Engineer: The target is a Toprim domain-containing protein from Vibrio, possibly just one domain of it: MSTLRLLCFVFRLWSLTGRLVGYQQYRPFAPKHTAPDHRKQARYFTYVSKEHMATSLAAFGVEQLDLKQRVLFLAEGVFDVVPLHRLGVNALAVLGNNPKHLKEWLNTLPFHVVALCDGDEAGQTLARFAHQTVSLPSGKDPGDMSDEWFKSMLSDFGYRF

The starting nanobody is: QVQLVESGGGLVQAGGSLRLSCAASGFTDNNYGAWWYRQAPGKEREWVAAIGSSGGGAWYADSVKGRFTISRDNAKNTVYLQMNSLKPEDTAVYYCNVLERRRNQPPRDYWGQGTQVTVSA

Structure prediction before any mutation:
């Protein structure tokens, strides 16, 4: 077995108050789905502390928000927002958060909220949190799109590269 | 037509206070974020403060934290910047910025004309 099969990336998850409340593990060579008792071995595994589950959001990118920007992009997963973060753009991965609590928190922020939607059920759920949606080509996640696609899309929101 | 009109600028001694107002008209509701920026002569425009739309929080640049307070009165459709303990370094033209959120369209920025604040030593 190659050591690449054991590769695991860890992403820190932060609450609205800036506390570390959880993590998401990504194993690129693991199966996408596992039996329930093997969830920690799946391609994605997410933990959020129990004392923060009811009142806090665990999202990727909270600590990187830039109040000078007027737009905030939402996507489902960490790799969907990495291209935006690489370009210095406000983005959050929602990671399956409860829509009610996430929407309440987003309403306290000044941003215009834009959901990156792939047109499937997950994309439709994400749209409920946003003021606007951007639809992706059929069968594509934001993580599948090129930097040039992102730069073109972002130009509609006043970004320049 | 959306318009933003700033007022309340003027000349003040160091250590003094001013309250800036930004009256927004032409909006169909109060569901917008608001920002204050300032620009001193020969310098780039810099962010000062931001406020959310629905009783949300307020955020400040480090240089003004503890001295300035952003607030809003949704009944009057007006955003305020209370500036206390003013310093000569606060001298600038202050601009109100509001982001008009549009359903299923990119947002549209609106800027006021600016109001001059001058803080003398």
């Amino acid at each position: 077995m190659s050591t690449l099969r054991l590769l695991c990336f860890v992403f820190r998850l932060w609450s609205l108050t800036g506390r570390l409340v959880g993590y998401q593990q990504y194993r690129p060579f693991a199966p996408k789905h596992t039996a329930p008792d093997h969830r920690k071995q799946a391609r994605y595994f997410t933990y959020v502390s129990k004392e923060h589950m009811a009142t806090s959001l665990a999202a990727f990118g909270v600590e990187q928000l830039d109040l000078k920007q007027r737009v905030l992009f939402l996507a489902e997963g960490v790799f969907d927002v990495v291209p935006l973060h690489r370009l210095g753009v406000n983005a959050l991965a929602v990671l399956g958060n409860n829509p009610k609590h996430l929407k309440e928190w987003l309403n306290t922020l000044p941003f215009h909220v834009v959901a990156l939607c792939d047109g499937d059920e997950a994309g439709q759920t994400l749209a409920r949190f946003a003021h606007q949606t951007v639809s992706l080509p059929s069968g594509k996640d934001p993580g599948d799109m090129s930097d040039e696609w992102f730069k073109s899309m972002l130009s509609d929101f006043g970004y320049r590269f | 037509q959306v318009q933003l009109v700033e007022s309340g600028g003027g000349l003040v001694q160091a250590g003094g206070s001013l309250r800036l107002s930004c009256a927004a008209s032409g909006f169909t509701d109060n569901n917008y974020g608001a920002w204050w920026y300032r620009q001193a002569p020969g310098k780039e425009r810099e962010w000062v403060a931001a406020i959310g739309s629905s009783g949300g929080g307020a955020w400040y640049a480090d240089s003004v934290k503890g001295r300035f307070t952003i607030s809003r009165d949704n009944a009057k459709n007006t955003v305020y910047l209370q500036m206390n303990s003013l310093k000569p370094e606060d001298t600038a033209v202050y601009y109100c910025n509001v982001l008009e959120r549009r359903r299923n369209q990119p947002p549209r920025d609106y800027w006021g004309q600016g109001t001059q604040v001058t803080v003398s030593a």

Where does it sit?

Analyst: All structures and outcomes here are predicted, not measured, and numbering runs sequentially along each chain. The site spans the target's L67 to R70 loop and L106 to H112 stretch, plus H131, Q132, D156 and F157. Binder W35, W47 and W59 gather around target L67. Binder N97, L99 and D109 meet target R70, while binder R101 and P107 rest against target H112.

Engineer: Would S53P+D109E make a stronger or weaker binder?

Analyst: Much stronger, as predicted, so it becomes the current lead. In CDR3, E109 keeps the salt bridge to target R70 and adds packing, plausibly through its extra methylene. In CDR2, P53 grazes target N107 through P110, a little more surface than serine reaches, and may stiffen the loop. Neither edit can be credited alone.

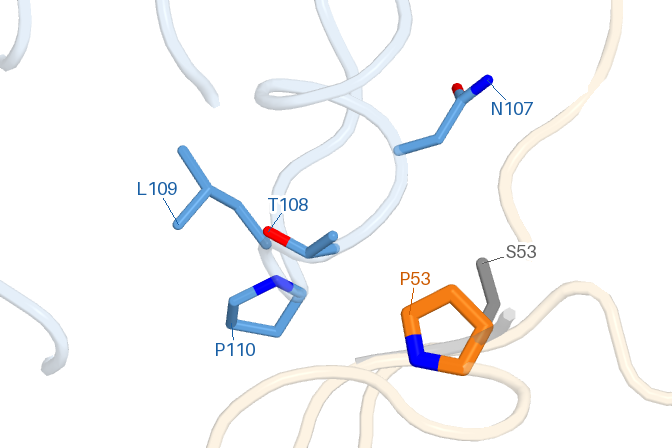
S53P beside target N107 to P110, with the old side chain gray, the new one orange and target residues blue. In every panel, a dashed line is a polar contact in that particular model; the text counts only contacts that most of the models share.

Engineer: What does G57R+R101P do to binding?

Analyst: Decline, and the predicted drop is steep, with no reliable pose. In the lead, G57 brushes target T108, while R101 hydrogen-bonds to the backbone of target L109 and F111 and packs against F111, H112 and H131. Proline cannot donate those bonds, and arginine may crowd position 57.

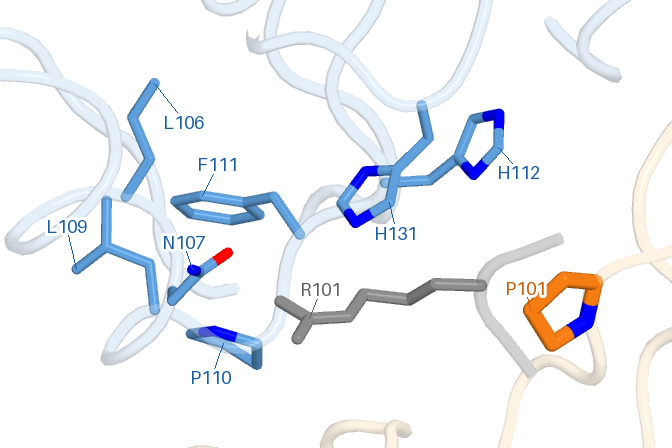
R101P laid onto the earlier design's pose, near target L109, F111, H112 and H131.

Engineer: Is G52D+P53T worth synthesizing for tighter binding?

Analyst: No, it is predicted to bind far worse, and its placement is uncertain. Both original CDR2 residues lie lightly against target T108 to P110. Aspartate may force a charge into a tight, partly nonpolar spot, while threonine gives up proline's rigidity.

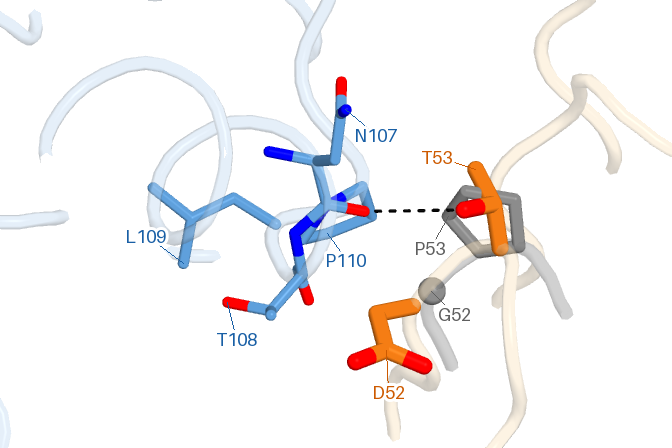
G52D+P53T beside target N107 to P110.

Engineer: Where does A50T+P106M stand against the current lead?

Analyst: About level in predicted binding, so neither edit is kept. Binder A50 only skims target L67, whereas T50 packs against P110. In CDR3, methionine trades proline's faint contact with target H112 and Q132 for packing on F157. The added contact brings no clear benefit.

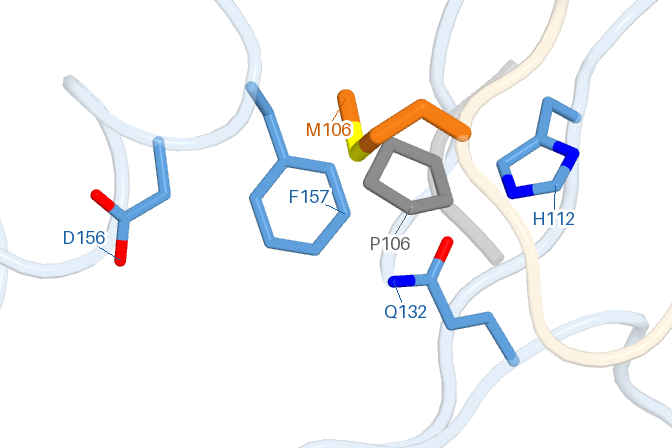
P106M near target H112, Q132, D156 and F157.

Engineer: Your call on S54T+Q105K: keep, cut or indifferent?

Analyst: Keep. Predicted binding improves, making this the current lead. T54 in CDR2 just reaches target N107 and T108, where serine has no lasting contact. K105 in CDR3 grazes target H112 and Q132 much as glutamine does. Such small differences leave the gain unexplained.

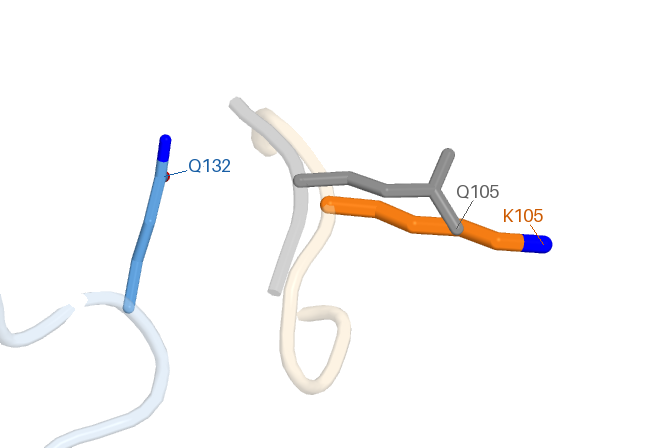
Q105K beside target Q132.

Engineer: Does P53L+L99F compromise recognition?

Analyst: Yes, severely, according to the prediction. L53 packs against target N107 but loses proline's light touch on T108 to P110. F99 in CDR3 retains leucine's contacts with target R70 and H112 and adds V71. The contacts don't account for the drop, though a looser CDR2 or an ill-fitting ring could.

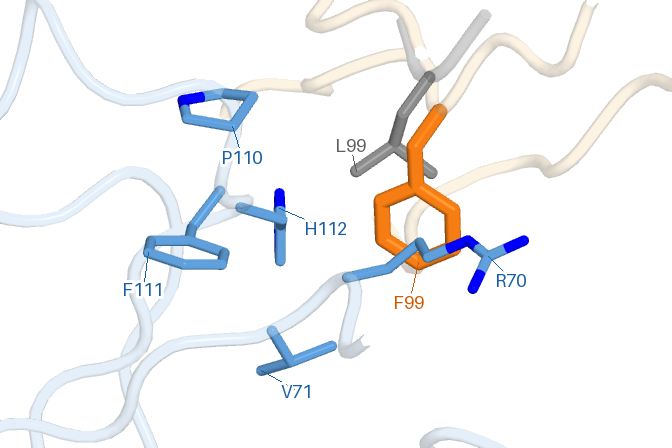
L99F among target R70, V71, P110, F111 and H112.

Engineer: Is G52Y+R103Q stronger or weaker?

Analyst: Far weaker in the prediction, which settles on no pose. Binder R103 only brushes target H131, so it has little direct contact to lose. I suspect tyrosine is too bulky where glycine approaches target T108 to P110, but the edits aren't separated.

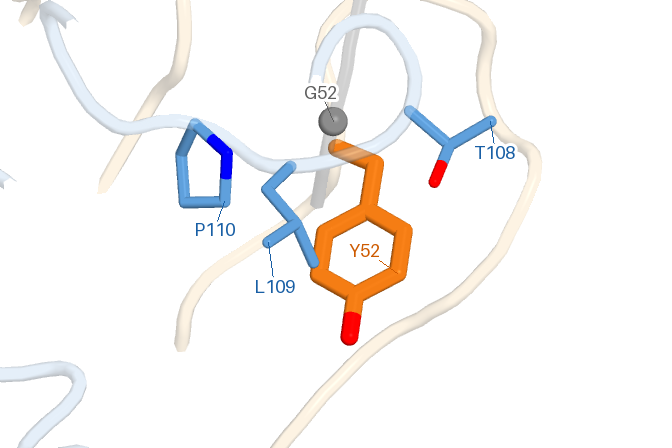
G52Y beside target T108, L109 and P110.

Engineer: A verdict on the effect of P107E+E109M?

Analyst: Decline, a large predicted one, without a dependable pose. Binder P107 packs on target H112 and probably shapes CDR3, a job flexible glutamate would do poorly. Methionine at 109 lacks the charge needed for the salt bridge to target R70.

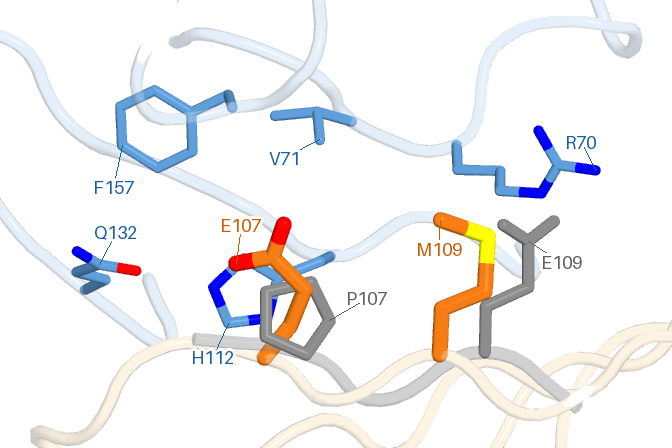
P107E+E109M near target R70, V71, H112, Q132 and F157.

Engineer: Should I make G33W+L99Y if I want tighter binding?

Analyst: No, expect much worse binding, with no trustworthy pose. G33 in CDR1 just touches target P110, and L99 nestles against target R70 and H112. Large aromatic rings may overfill either space.

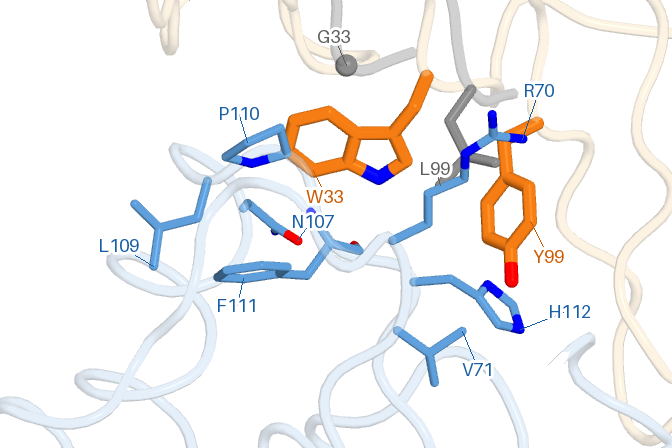
G33W+L99Y near target R70, V71, P110 and H112.

Engineer: How does G52A+R101D compare with the current lead?

Analyst: Far behind in predicted binding, with no convincing placement. Aspartate is short and negative, so it cannot replace arginine's hydrogen bonds to the target's L109 and F111 backbone. Even alanine's methyl might crowd position 52 near target T108 to P110, but R101D could explain the loss by itself.

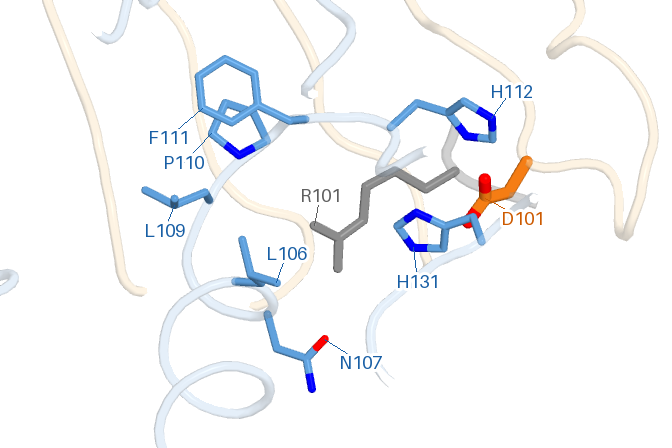
R101D near target L109, F111, H112 and H131.

Engineer: Keep or cut G57Y+K105S?

Analyst: Cut, since predicted binding worsens. Y57 packs against target T108, which glycine merely brushes. S105 makes a backbone hydrogen bond to target H112, where lysine has only a light contact, and binder R101 gains a bond to target N107's backbone. These additions don't explain the decline.

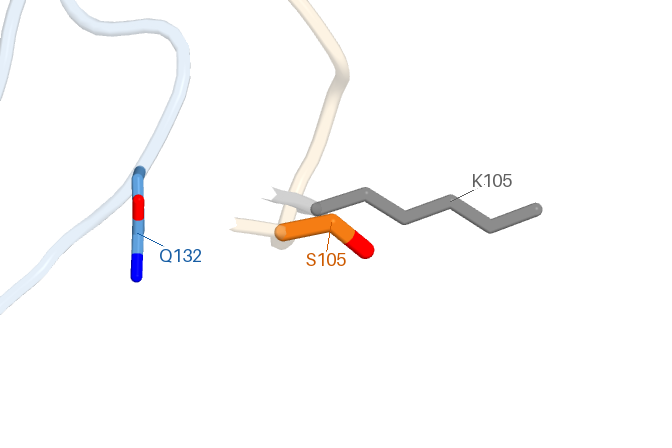
K105S beside target Q132.

Engineer: Does recognition suffer with G52S+L99P?

Analyst: Yes, the predicted loss is large and the pose unresolved. Proline would shorten the side chain lying against target R70 and H112 and could distort CDR3. Serine adds bulk near target T108 to P110. Every replacement of G52 fares badly, though always alongside another edit.

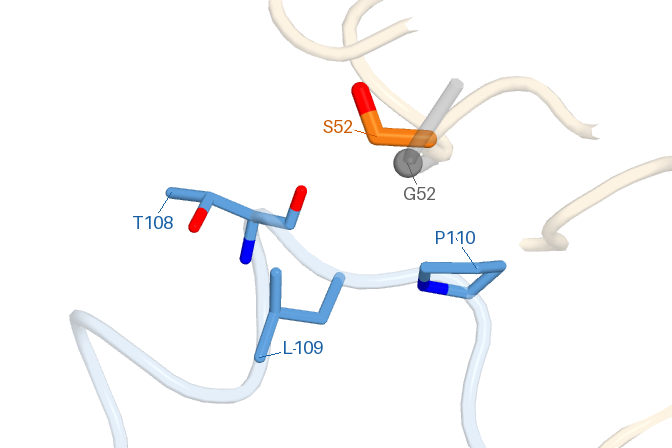
G52S beside target T108, L109 and P110.

Engineer: Would you call R101K+P106L stronger or weaker?

Analyst: Stronger, as modelled, and it becomes the current lead. K101 preserves arginine's bonds to the target's L109 and F111 backbone and its packing on F111, H112 and H131, and adds P110. A long, positive donor seems to suit this spot. Binder L106 reaches target F157, a good hydrophobic partner that proline misses, while framework Y37 loses its packing on target R70. Methionine also reaches F157, in a variant that stays level, so that contact alone may not explain the gain.

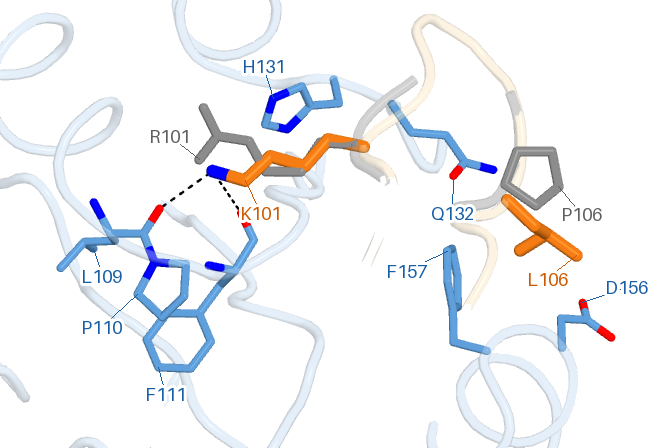
R101K+P106L near target L109 to F111, H131 and F157.

Engineer: Sum up A34N+T54P.

Analyst: Decline, by a wide predicted margin. Position 34 in CDR1 loses its slight contact with target P110, and position 54 loses target N107 and T108. Binder Y37 gains contacts with target K68 and R70, but the backbone bond that K105 now makes to target H112 disappears. Adjacent prolines may bend CDR2 unfavorably.

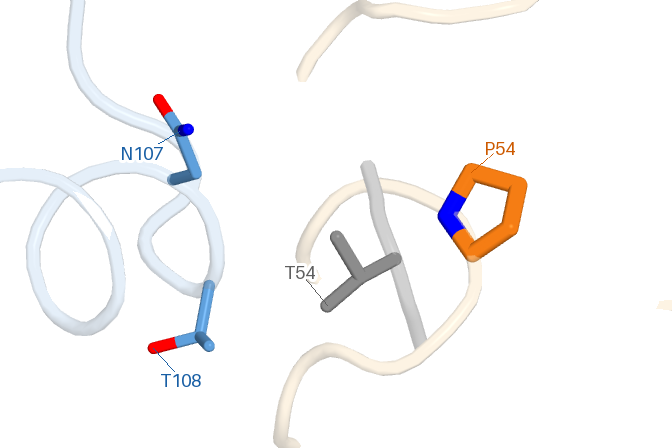
T54P beside target N107 and T108.

Engineer: Is G57Q+L106I worth synthesizing?

Analyst: No, it is expected to bind much worse. Q57 hydrogen-bonds to and packs against target T108, which glycine hardly reaches, and I106 still meets target F157. The contacts offer no explanation. All the variants replacing G57 lose ground, so perhaps CDR2 needs glycine's backbone freedom.

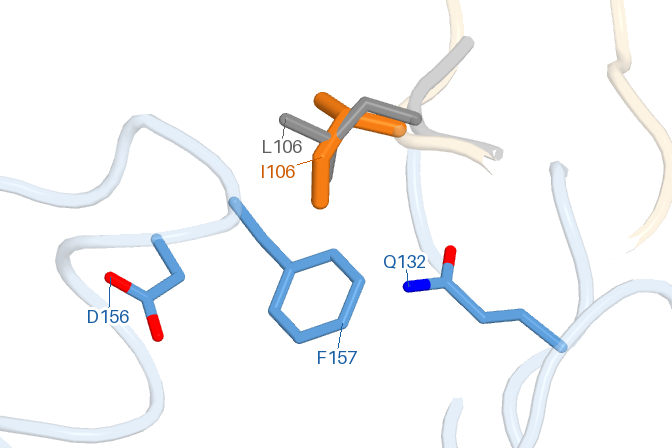
L106I near target Q132, D156 and F157.

Engineer: Where does A50V+L99E stand relative to the current lead?

Analyst: Far behind, by prediction. V50 turns light contacts with target L67 and P110 into packing. E99 forms a salt bridge to target R70 but gives up leucine's packing on H112, and binder K105 loses its bond to that histidine too. Since binder E109 already pairs with R70, another acid may not repay the lost hydrophobic contact.

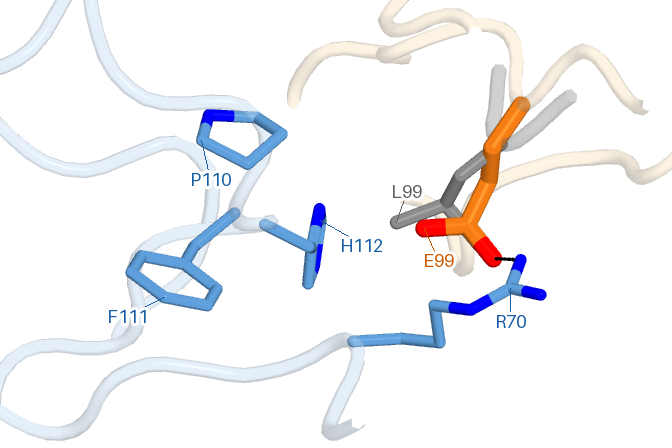
L99E among target R70, P110, F111 and H112.

Engineer: Which design comes out best overall?

Analyst: The one carrying S53P+S54T+R101K+Q105K+P106L+D109E. It is predicted to bind far better than the start, with a confidently modelled interface: QVQLVESGGGLVQAGGSLRLSCAASGFTDNNYGAWWYRQAPGKEREWVAAIGPTGGGAWYADSVKGRFTISRDNAKNTVYLQMNSLKPEDTAVYYCNVLEKRRNKLPREYWGQGTQVTVSA

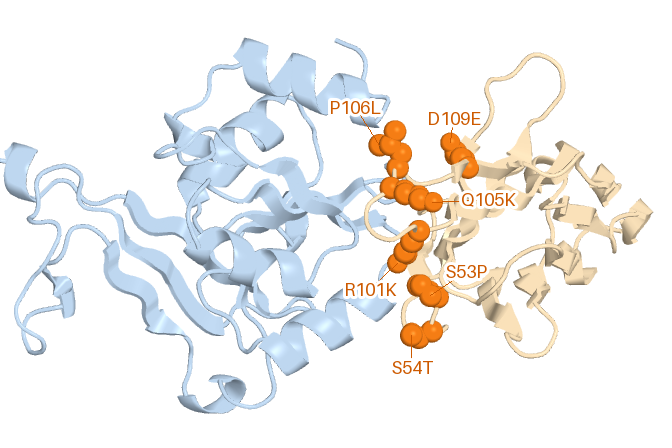
The final complex, target pale blue and binder pale orange, with side chains that differ from the start as orange spheres.

Engineer: What does this target want from a binder?

Analyst: The predictions favor aromatic side chains at binder W35, W47 and W59 around target L67, K68 and P110. Target R70 takes a salt bridge from binder E109, hydrogen bonds from Y37 and N97, and packing from L99. Position 101 suits a long, positive side chain that bonds to the target's L109 and F111 backbone. Further along CDR3, binder L106 supplies hydrophobic contact with target F157 and P107 with H112, while the backbones of N104 and K105 bond to target H131 and H112 respectively.

They also favor keeping glycine at binder positions 33, 52 and 57, and proline at 53. They disfavor rings or an acid at 99, proline or aspartate at 101, and losing the charge at 109. Because the edits come in pairs, each preference is an inference, and extra contact alone is a poor guide to predicted binding.